Student: The target is an XRE-family helix-turn-helix transcriptional regulator from Micrococcaceae, possibly just one domain of it: MNGSTPSDPRPSDPPSTARIGQALREARAMEGLSQRIIAELSGISERTLRDIERGSPSPSLGSVLAVAETLGMTLEARR

The starting binder is a nanobody: EVQLVESGGGLVQPGGSLRLSCAASGSISSIILSAWYRQAPGKGRELVAGILRGGSTDYADSVKGRFTISRDNAKNTLYLQMNSLRPEDTAVYYCAFYRHVYGSRSLFSYWGQGTLVTVSS

Backbone model:
Amino acid sequence: MNGSTPSDPRPSDPPSTARIGQALREARAMEGLSQRIIAELSGISERTLRDIERGSPSPSLGSVLAVAETLGMTLEARR
Amino acid sequence: EVQLVESGGGLVQPGGSLRLSCAASGSISSIILSAWYRQAPGKGRELVAGILRGGSTDYADSVKGRFTISRDNAKNTLYLQMNSLRPEDTAVYYCAFYRHVYGSRSLFSYWGQGTLVTVSS
Repeated sequence: MNGSTPSDPRPSDPPSTARIGQALREARAMEGLSQRIIAELSGISERTLRDIERGSPSPSLGSVLAVAETLGMTLEARR
Repeated sequence: EVQLVESGGGLVQPGGSLRLSCAASGSISSIILSAWYRQAPGKGRELVAGILRGGSTDYADSVKGRFTISRDNAKNTLYLQMNSLRPEDTAVYYCAFYRHVYGSRSLFSYWGQGTLVTVSS
């Protein structure tokens, strides 16, 4: 961990992107559908879906929401 | 009301071939994905092959090069050609057709009752 960046997130909790990505991967696995199929149904590339499931921050919110909708899930902001 | 009926299963020796069919009774418009799954005794269900409306296909690694999924839209029938069969291919095979839930990207699926494939000497 490079300590020279004061705004770095704390490493003690996984970021929300990682928790969301894992939930989406688990939902896809429960349906028994491949990344290729879900990506095509969601209108995104397979690479973008891999990045989403891995918890990368780079995919757009729109892409994440499209995957969630395909899998019958909703995302909510909570306090 | 849509019903899916699989046929073509049976007993075959290793190295043999079978062709599974899945016929839809009734009108199915707007199917976006058609797929074959299988479930071996004591195991979970797994995707074997899928074909999307646009023609893109996807296969489980264990069947690539041996199985071919295809669809005849005029007959509303899904096929799975299974070649070079192995004992580990023994399972009940199910077809599934998917459409969107009205007004949503979410999926609704129709399932057949299954057809048994046994690969044994």

Where does it sit?

Tutor: Against a mostly helical surface, including target Arg36, Ile37, Glu40, Leu41, Glu69 and Thr70, plus loop residues Gly32, Leu33, Ser34 and Gly72. Numbering is sequential along each chain, without an antibody scheme. All structures and binding effects here are computed, and none has been tested experimentally.

Student: One mutant combines binder Asp58 to Asn, Ser104 to Gly and Leu107 to Ile. Asp58, in CDR2, hydrogen-bonds to target Ser34, forms a salt bridge with Arg36 and touches Ile37. In CDR3, Ser104 grazes target Glu69 and Leu107 meets Leu41. What happens?

Tutor: It is far inferior by the score, so the start remains the parent sequence, the best so far. No reliable binding pose emerges. Losing the charge may matter, but no single mutation can be blamed.

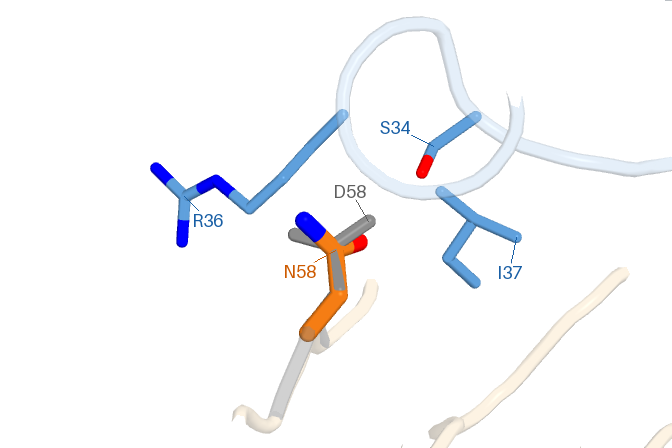
Binder Asp58 to Asn, laid onto the earlier pose near target Ser34, Arg36 and Ile37, with the old side chain gray, the new orange and target residues blue. Throughout, dashed lines are the polar contacts of just the one model drawn; the text goes by what most predictions agree on, which may be fewer bonds.

Student: Binder Leu52, in CDR2, rests against target Glu40 and Leu41. What about Leu52 to His?

Tutor: That underperforms badly in silico. The model cannot place the binder with confidence, perhaps because a rigid, polar ring fits poorly here.

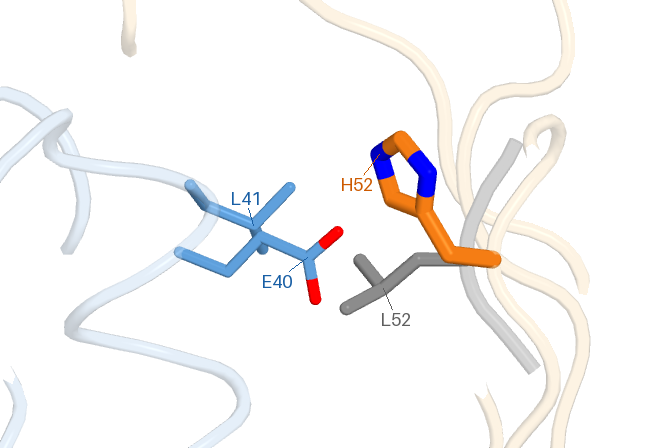
Binder Leu52 to His, near target Glu40 and Leu41.

Student: And binder Asp58 to Tyr alone, replacing the partner of target Ser34 and Arg36?

Tutor: It is predicted to be very harmful. Tyrosine touches target Ser34 and Ile37 but makes neither the hydrogen bond nor the salt bridge, which probably explains the loss.

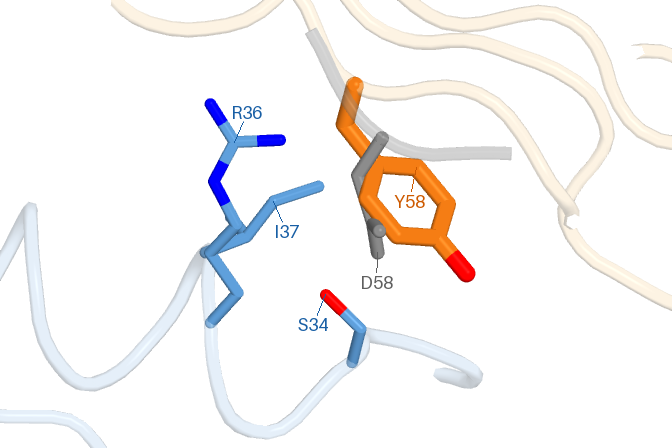
Binder Asp58 to Tyr, beside target Ser34, Arg36 and Ile37.

Student: In CDR1, binder Leu33 contacts the target's own Leu33 and Ile37. How does Leu33 to Val fare?

Tutor: Expect a weaker binder. Valine touches target Ile37 and Leu41 but misses target Leu33. Binder Leu52 also loses target Leu41, and binder Ser56 loses its hydrogen bond to target Glu40, so the shorter side chain may unsettle its neighbors.

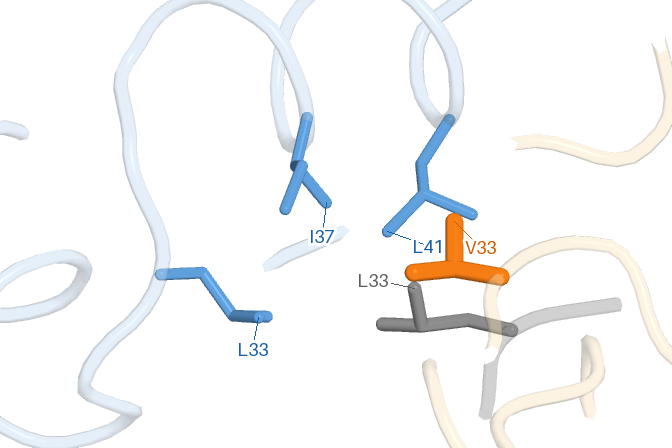
Binder Leu33 to Val, with target Leu33, Ile37 and Leu41.

Student: What about binder Leu52 to Tyr, at the contact with target Glu40 and Leu41?

Tutor: By the score it is much inferior. As with histidine, there is no trustworthy pose, suggesting that rings are awkward at this position.

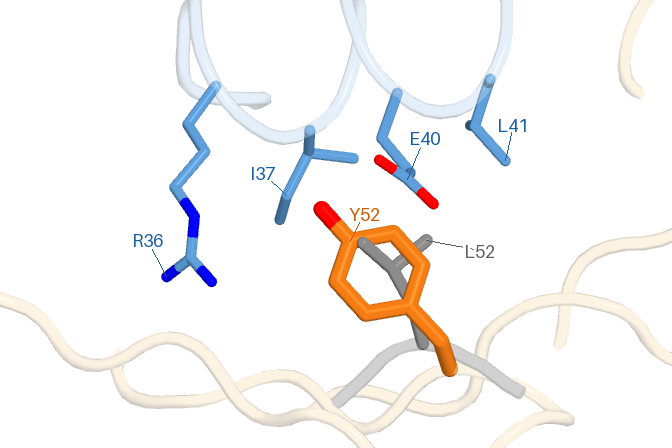
Binder Leu52 to Tyr, near target Arg36, Ile37, Glu40 and Leu41.

Student: Binder Arg105, in CDR3, lies against target Ser42, Glu69 and Thr70, and its backbone hydrogen-bonds to Glu69. What does Arg105 to His do?

Tutor: The mutant underperforms in silico. Histidine keeps that bond and adds others to target Glu69 and the Ser42 backbone. Elsewhere contacts are reshuffled: binder Tyr37 leaves target Gly32, for instance, and binder Ser56 loses its bond to target Glu40. Those losses may outweigh the local gains.

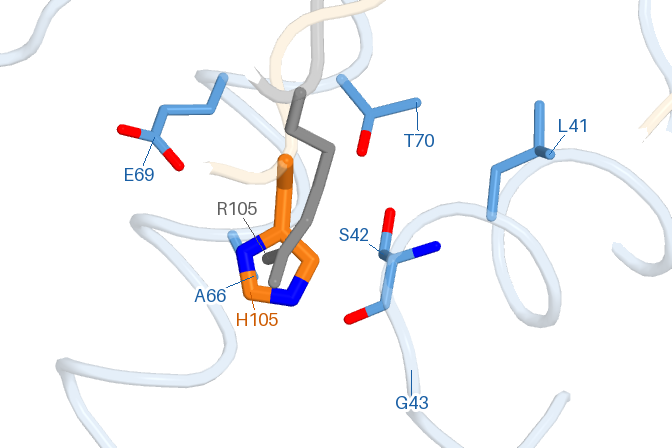
Binder Arg105 to His, among target Ser42, Ala66, Glu69 and Thr70.

Student: And binder Asp58 to His, again opposite target Ser34 and Arg36?

Tutor: This is expected to be a far weaker binder. Histidine hydrogen-bonds to target Arg36 and touches Ile37, but the Ser34 bond and salt bridge disappear. A small carboxylate seems to suit this polar spot better than a ring.

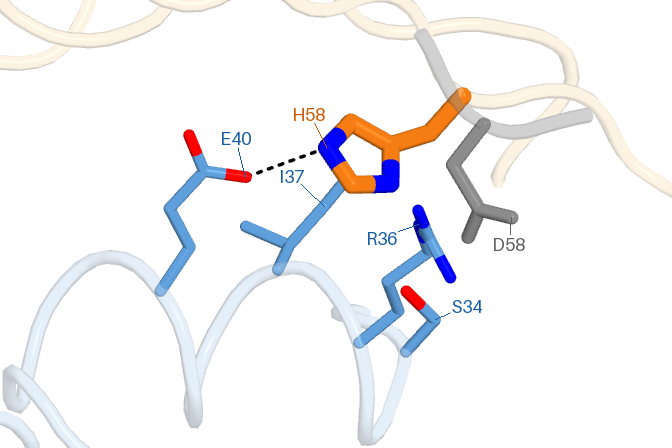
Binder Asp58 to His, beside target Ser34, Arg36 and Ile37.

Student: What about binder Leu52 to Met, facing target Glu40 and Leu41?

Tutor: It outperforms in silico and becomes the parent sequence. Methionine keeps target Glu40 and trades Leu41 for Ile37, although the two chains' Leu33 residues part. A flexible, unbranched hydrophobic chain can probably settle against the helix where rings cannot.

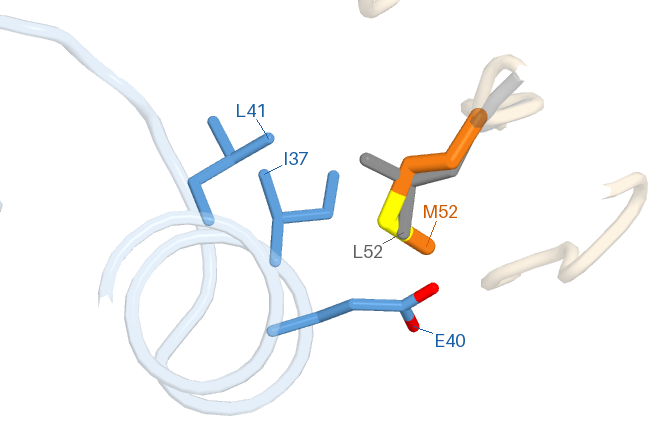
Binder Leu52 to Met, with target Ile37, Glu40 and Leu41.

Student: In this parent, binder Arg105 still meets target Ser42, Glu69 and Thr70, and also bonds to the Leu41 backbone. How does Arg105 to His fare here?

Tutor: It is predicted to be harmful. Histidine retains only the contact and backbone bond with target Glu69. Losing positive charge near that glutamate may be the cost in both backgrounds.

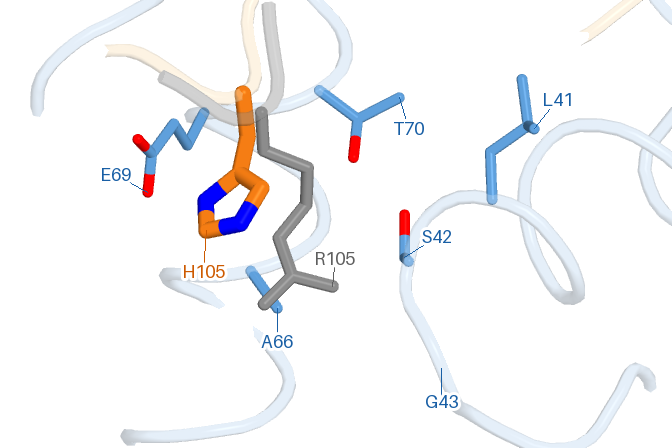
Binder Arg105 to His in the Met52 background, near target Leu41, Ser42, Glu69 and Thr70.

Student: Another mutant combines binder Ser104 to Thr, Arg105 to Lys and Ser106 to Thr. In the parent, Ser104 hydrogen-bonds to target Glu69, Arg105 has the contacts just described, and Ser106 brushes target Glu69, Thr70 and Gly72. What is the result?

Tutor: It is superior by the score, and all three carry forward. Thr104 only grazes target Glu69, while Lys105 keeps its contact and backbone bond there. Thr106 bonds to the Glu69 backbone and touches target Gly72, and binder Leu107 gains a backbone-to-backbone bond with target Thr70. CDR3 may be better seated, though no one mutation can take the credit.

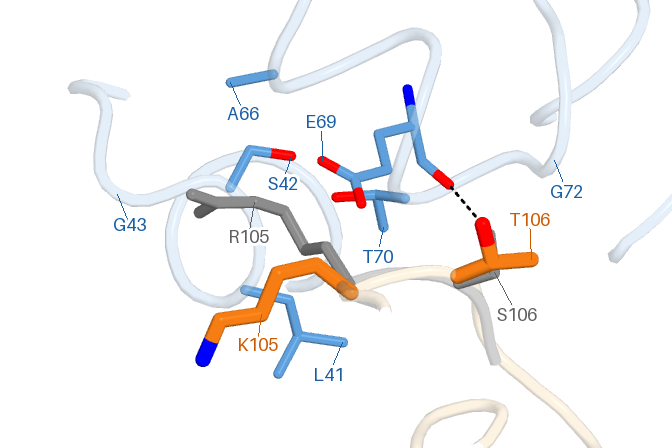
Binder Arg105 to Lys and Ser106 to Thr, near target Glu69, Thr70 and Gly72.

Student: Binder Tyr102, in CDR3, has no persistent target contact. What about Tyr102 to Pro?

Tutor: The prediction is a weaker binder. Proline makes no steady contact either, so contacts don't explain it. It may restrict the loop's shape.

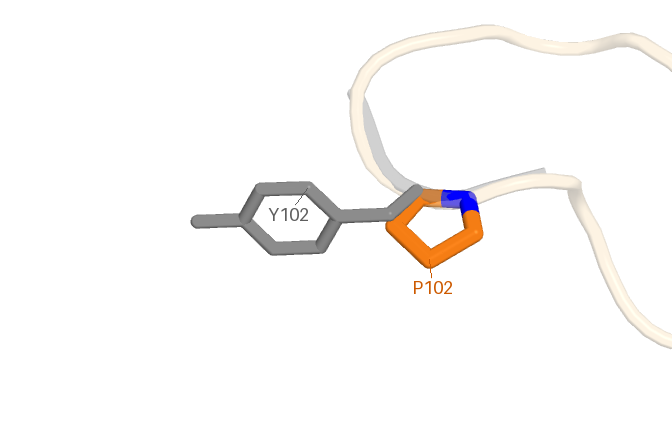
Binder Tyr102 to Pro, with no target residue close enough to draw.

Student: Binder Tyr98, also in CDR3, leans on target Leu33. And Tyr98 to Leu?

Tutor: That is predicted to do great harm. Leucine still touches target Leu33, but the binder shifts. Its Lys105 and Thr106 lose their bonds to target Glu69, while its Asp58 regains a salt bridge to target Arg36 and its His100 bonds to the Glu69 backbone. The aromatic ring may help set the binder's orientation.

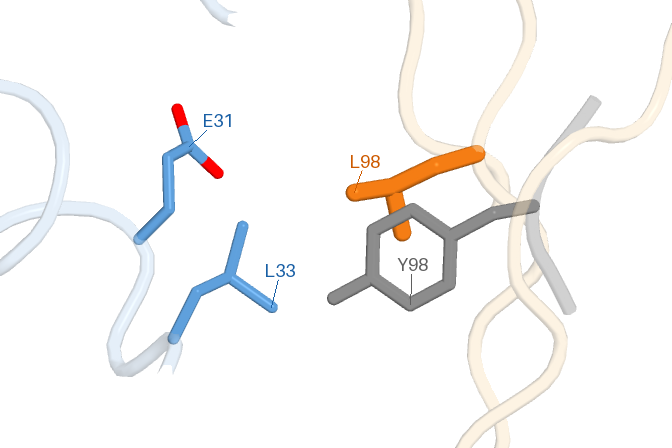
Binder Tyr98 to Leu, near target Glu31 and Leu33.

Student: Binder Thr106 bonds to the target Glu69 backbone and touches Gly72. What does Thr106 to Tyr give?

Tutor: A mutant far inferior by the score. Tyrosine touches both residues, but the hydrogen bond goes, as does binder Leu107's bond to target Thr70. Its hydroxyl probably sits too far out to substitute.

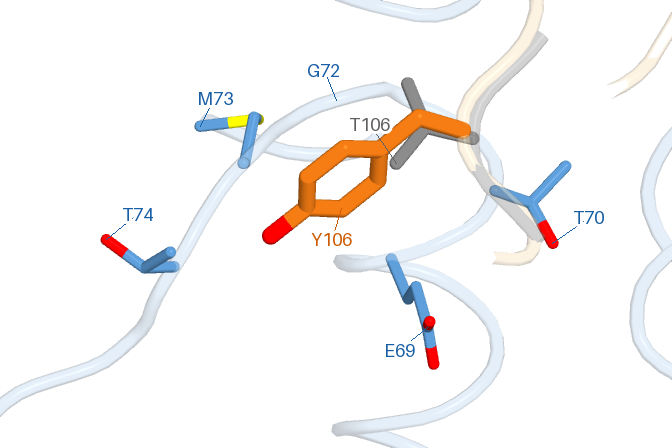
Binder Thr106 to Tyr, beside target Glu69, Thr70 and Gly72.

Student: In CDR1, binder Ile32 sits against target Leu41. How about Ile32 to Val?

Tutor: It is predicted to be helpful, giving a new parent sequence. Valine keeps the same contact, so the contacts don't explain the gain. The smaller side chain may simply fit more comfortably.

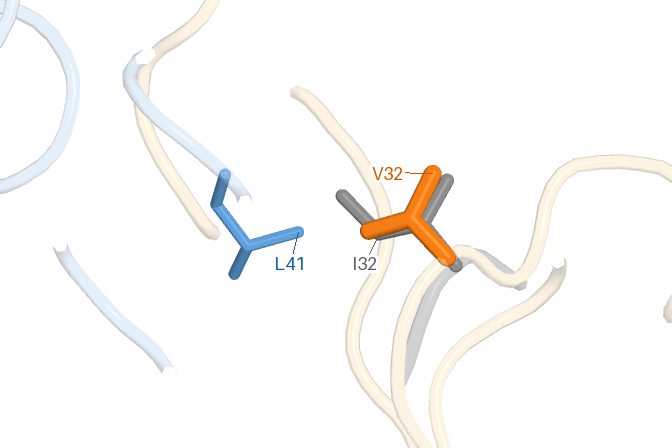
Binder Ile32 to Val, against target Leu41.

Student: Binder Lys105 touches target Glu69 and bonds to it through the backbone. What about Lys105 to Trp?

Tutor: It underperforms by a wide margin in silico. Tryptophan keeps the bond and spreads over target Leu41, Ser42, Gly43 and Ala66. However, binder Thr106 leaves target Gly72, and binder Tyr37 loses a bond to the target Gly32 backbone. The added contact apparently cannot offset the bulk and lost charge.

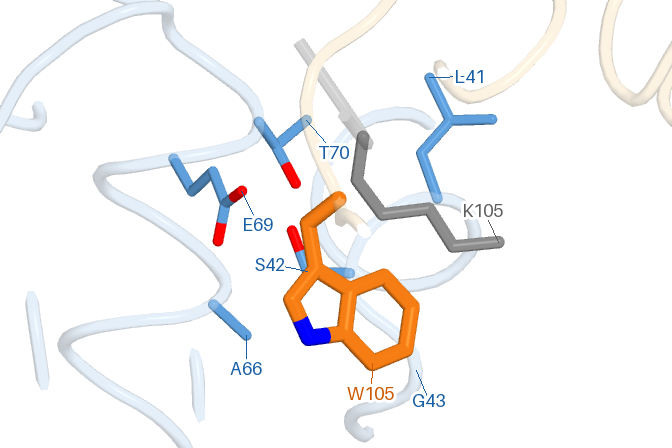
Binder Lys105 to Trp, among target Leu41, Ser42, Gly43, Ala66 and Glu69.

Student: And binder Thr106 to Ile, at the contact with target Gly72 and the Glu69 backbone?

Tutor: A much weaker binder is expected. Isoleucine is branched like threonine but lacks the hydroxyl, and it only skims target Glu69, Thr70 and Gly72. The bonds from binder Leu107 to target Thr70 and binder Tyr37 to target Gly32 also vanish. With the tyrosine result, this suggests a hydroxyl is needed close to the main chain.

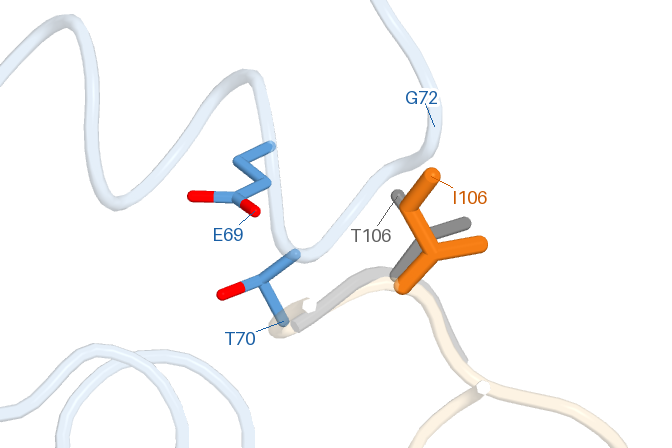
Binder Thr106 to Ile, beside target Glu69, Thr70 and Gly72.

Student: What about binder Tyr98 to Arg, replacing the contact with target Leu33?

Tutor: By the score it is greatly inferior. Arginine turns to target Leu41 and Thr70, bonding to the latter's backbone. The binder shifts, parting its Tyr37 from target Gly32 and its Asp58 from target Arg36. Both replacements move the pose, which points to a positioning role for tyrosine.

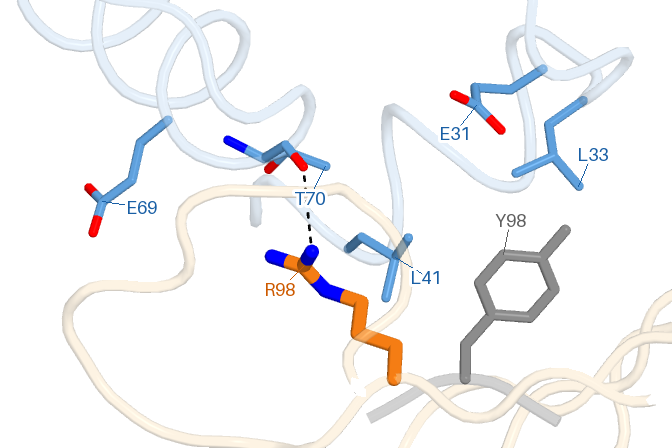
Binder Tyr98 to Arg, with target Leu33, Leu41 and Thr70.

Student: Which design is best overall?

Tutor: The one carrying Ile32 to Val, Leu52 to Met, Ser104 to Thr, Arg105 to Lys and Ser106 to Thr. It far outperforms the start in silico, with a confidently modeled interface.

Its sequence is: EVQLVESGGGLVQPGGSLRLSCAASGSISSIVLSAWYRQAPGKGRELVAGIMRGGSTDYADSVKGRFTISRDNAKNTLYLQMNSLRPEDTAVYYCAFYRHVYGTKTLFSYWGQGTLVTVSS

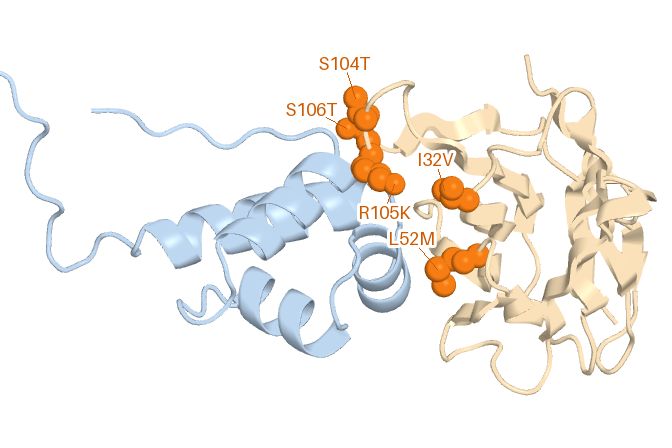
The final complex, with the target pale blue, the binder pale orange and side chains that differ from the start as orange spheres.

Student: So what does this target want from a binder?

Tutor: The predictions favor aliphatic side chains over target Ile37 and Leu41, supplied by binder Val32, Leu33, Met52 and Leu107, with binder Tyr98 against target Leu33. Around these they favor polar anchors: binder Asp58 to target Ser34 beside Arg36, binder Ser56 to target Glu40, and binder Tyr37 to the target Gly32 backbone. At target Glu69 and Thr70, they favor a flexible positive residue at binder 105, a short hydroxyl-bearing one at 106, and backbone hydrogen bonds from 105 and 107.

On the binder, they disfavor rings at 52, 58, 105 and 106, isoleucine at 106, valine at 33, proline at 102, and leucine or arginine at 98. Extra contacts at one position are not favored when they come with the loss of those anchors.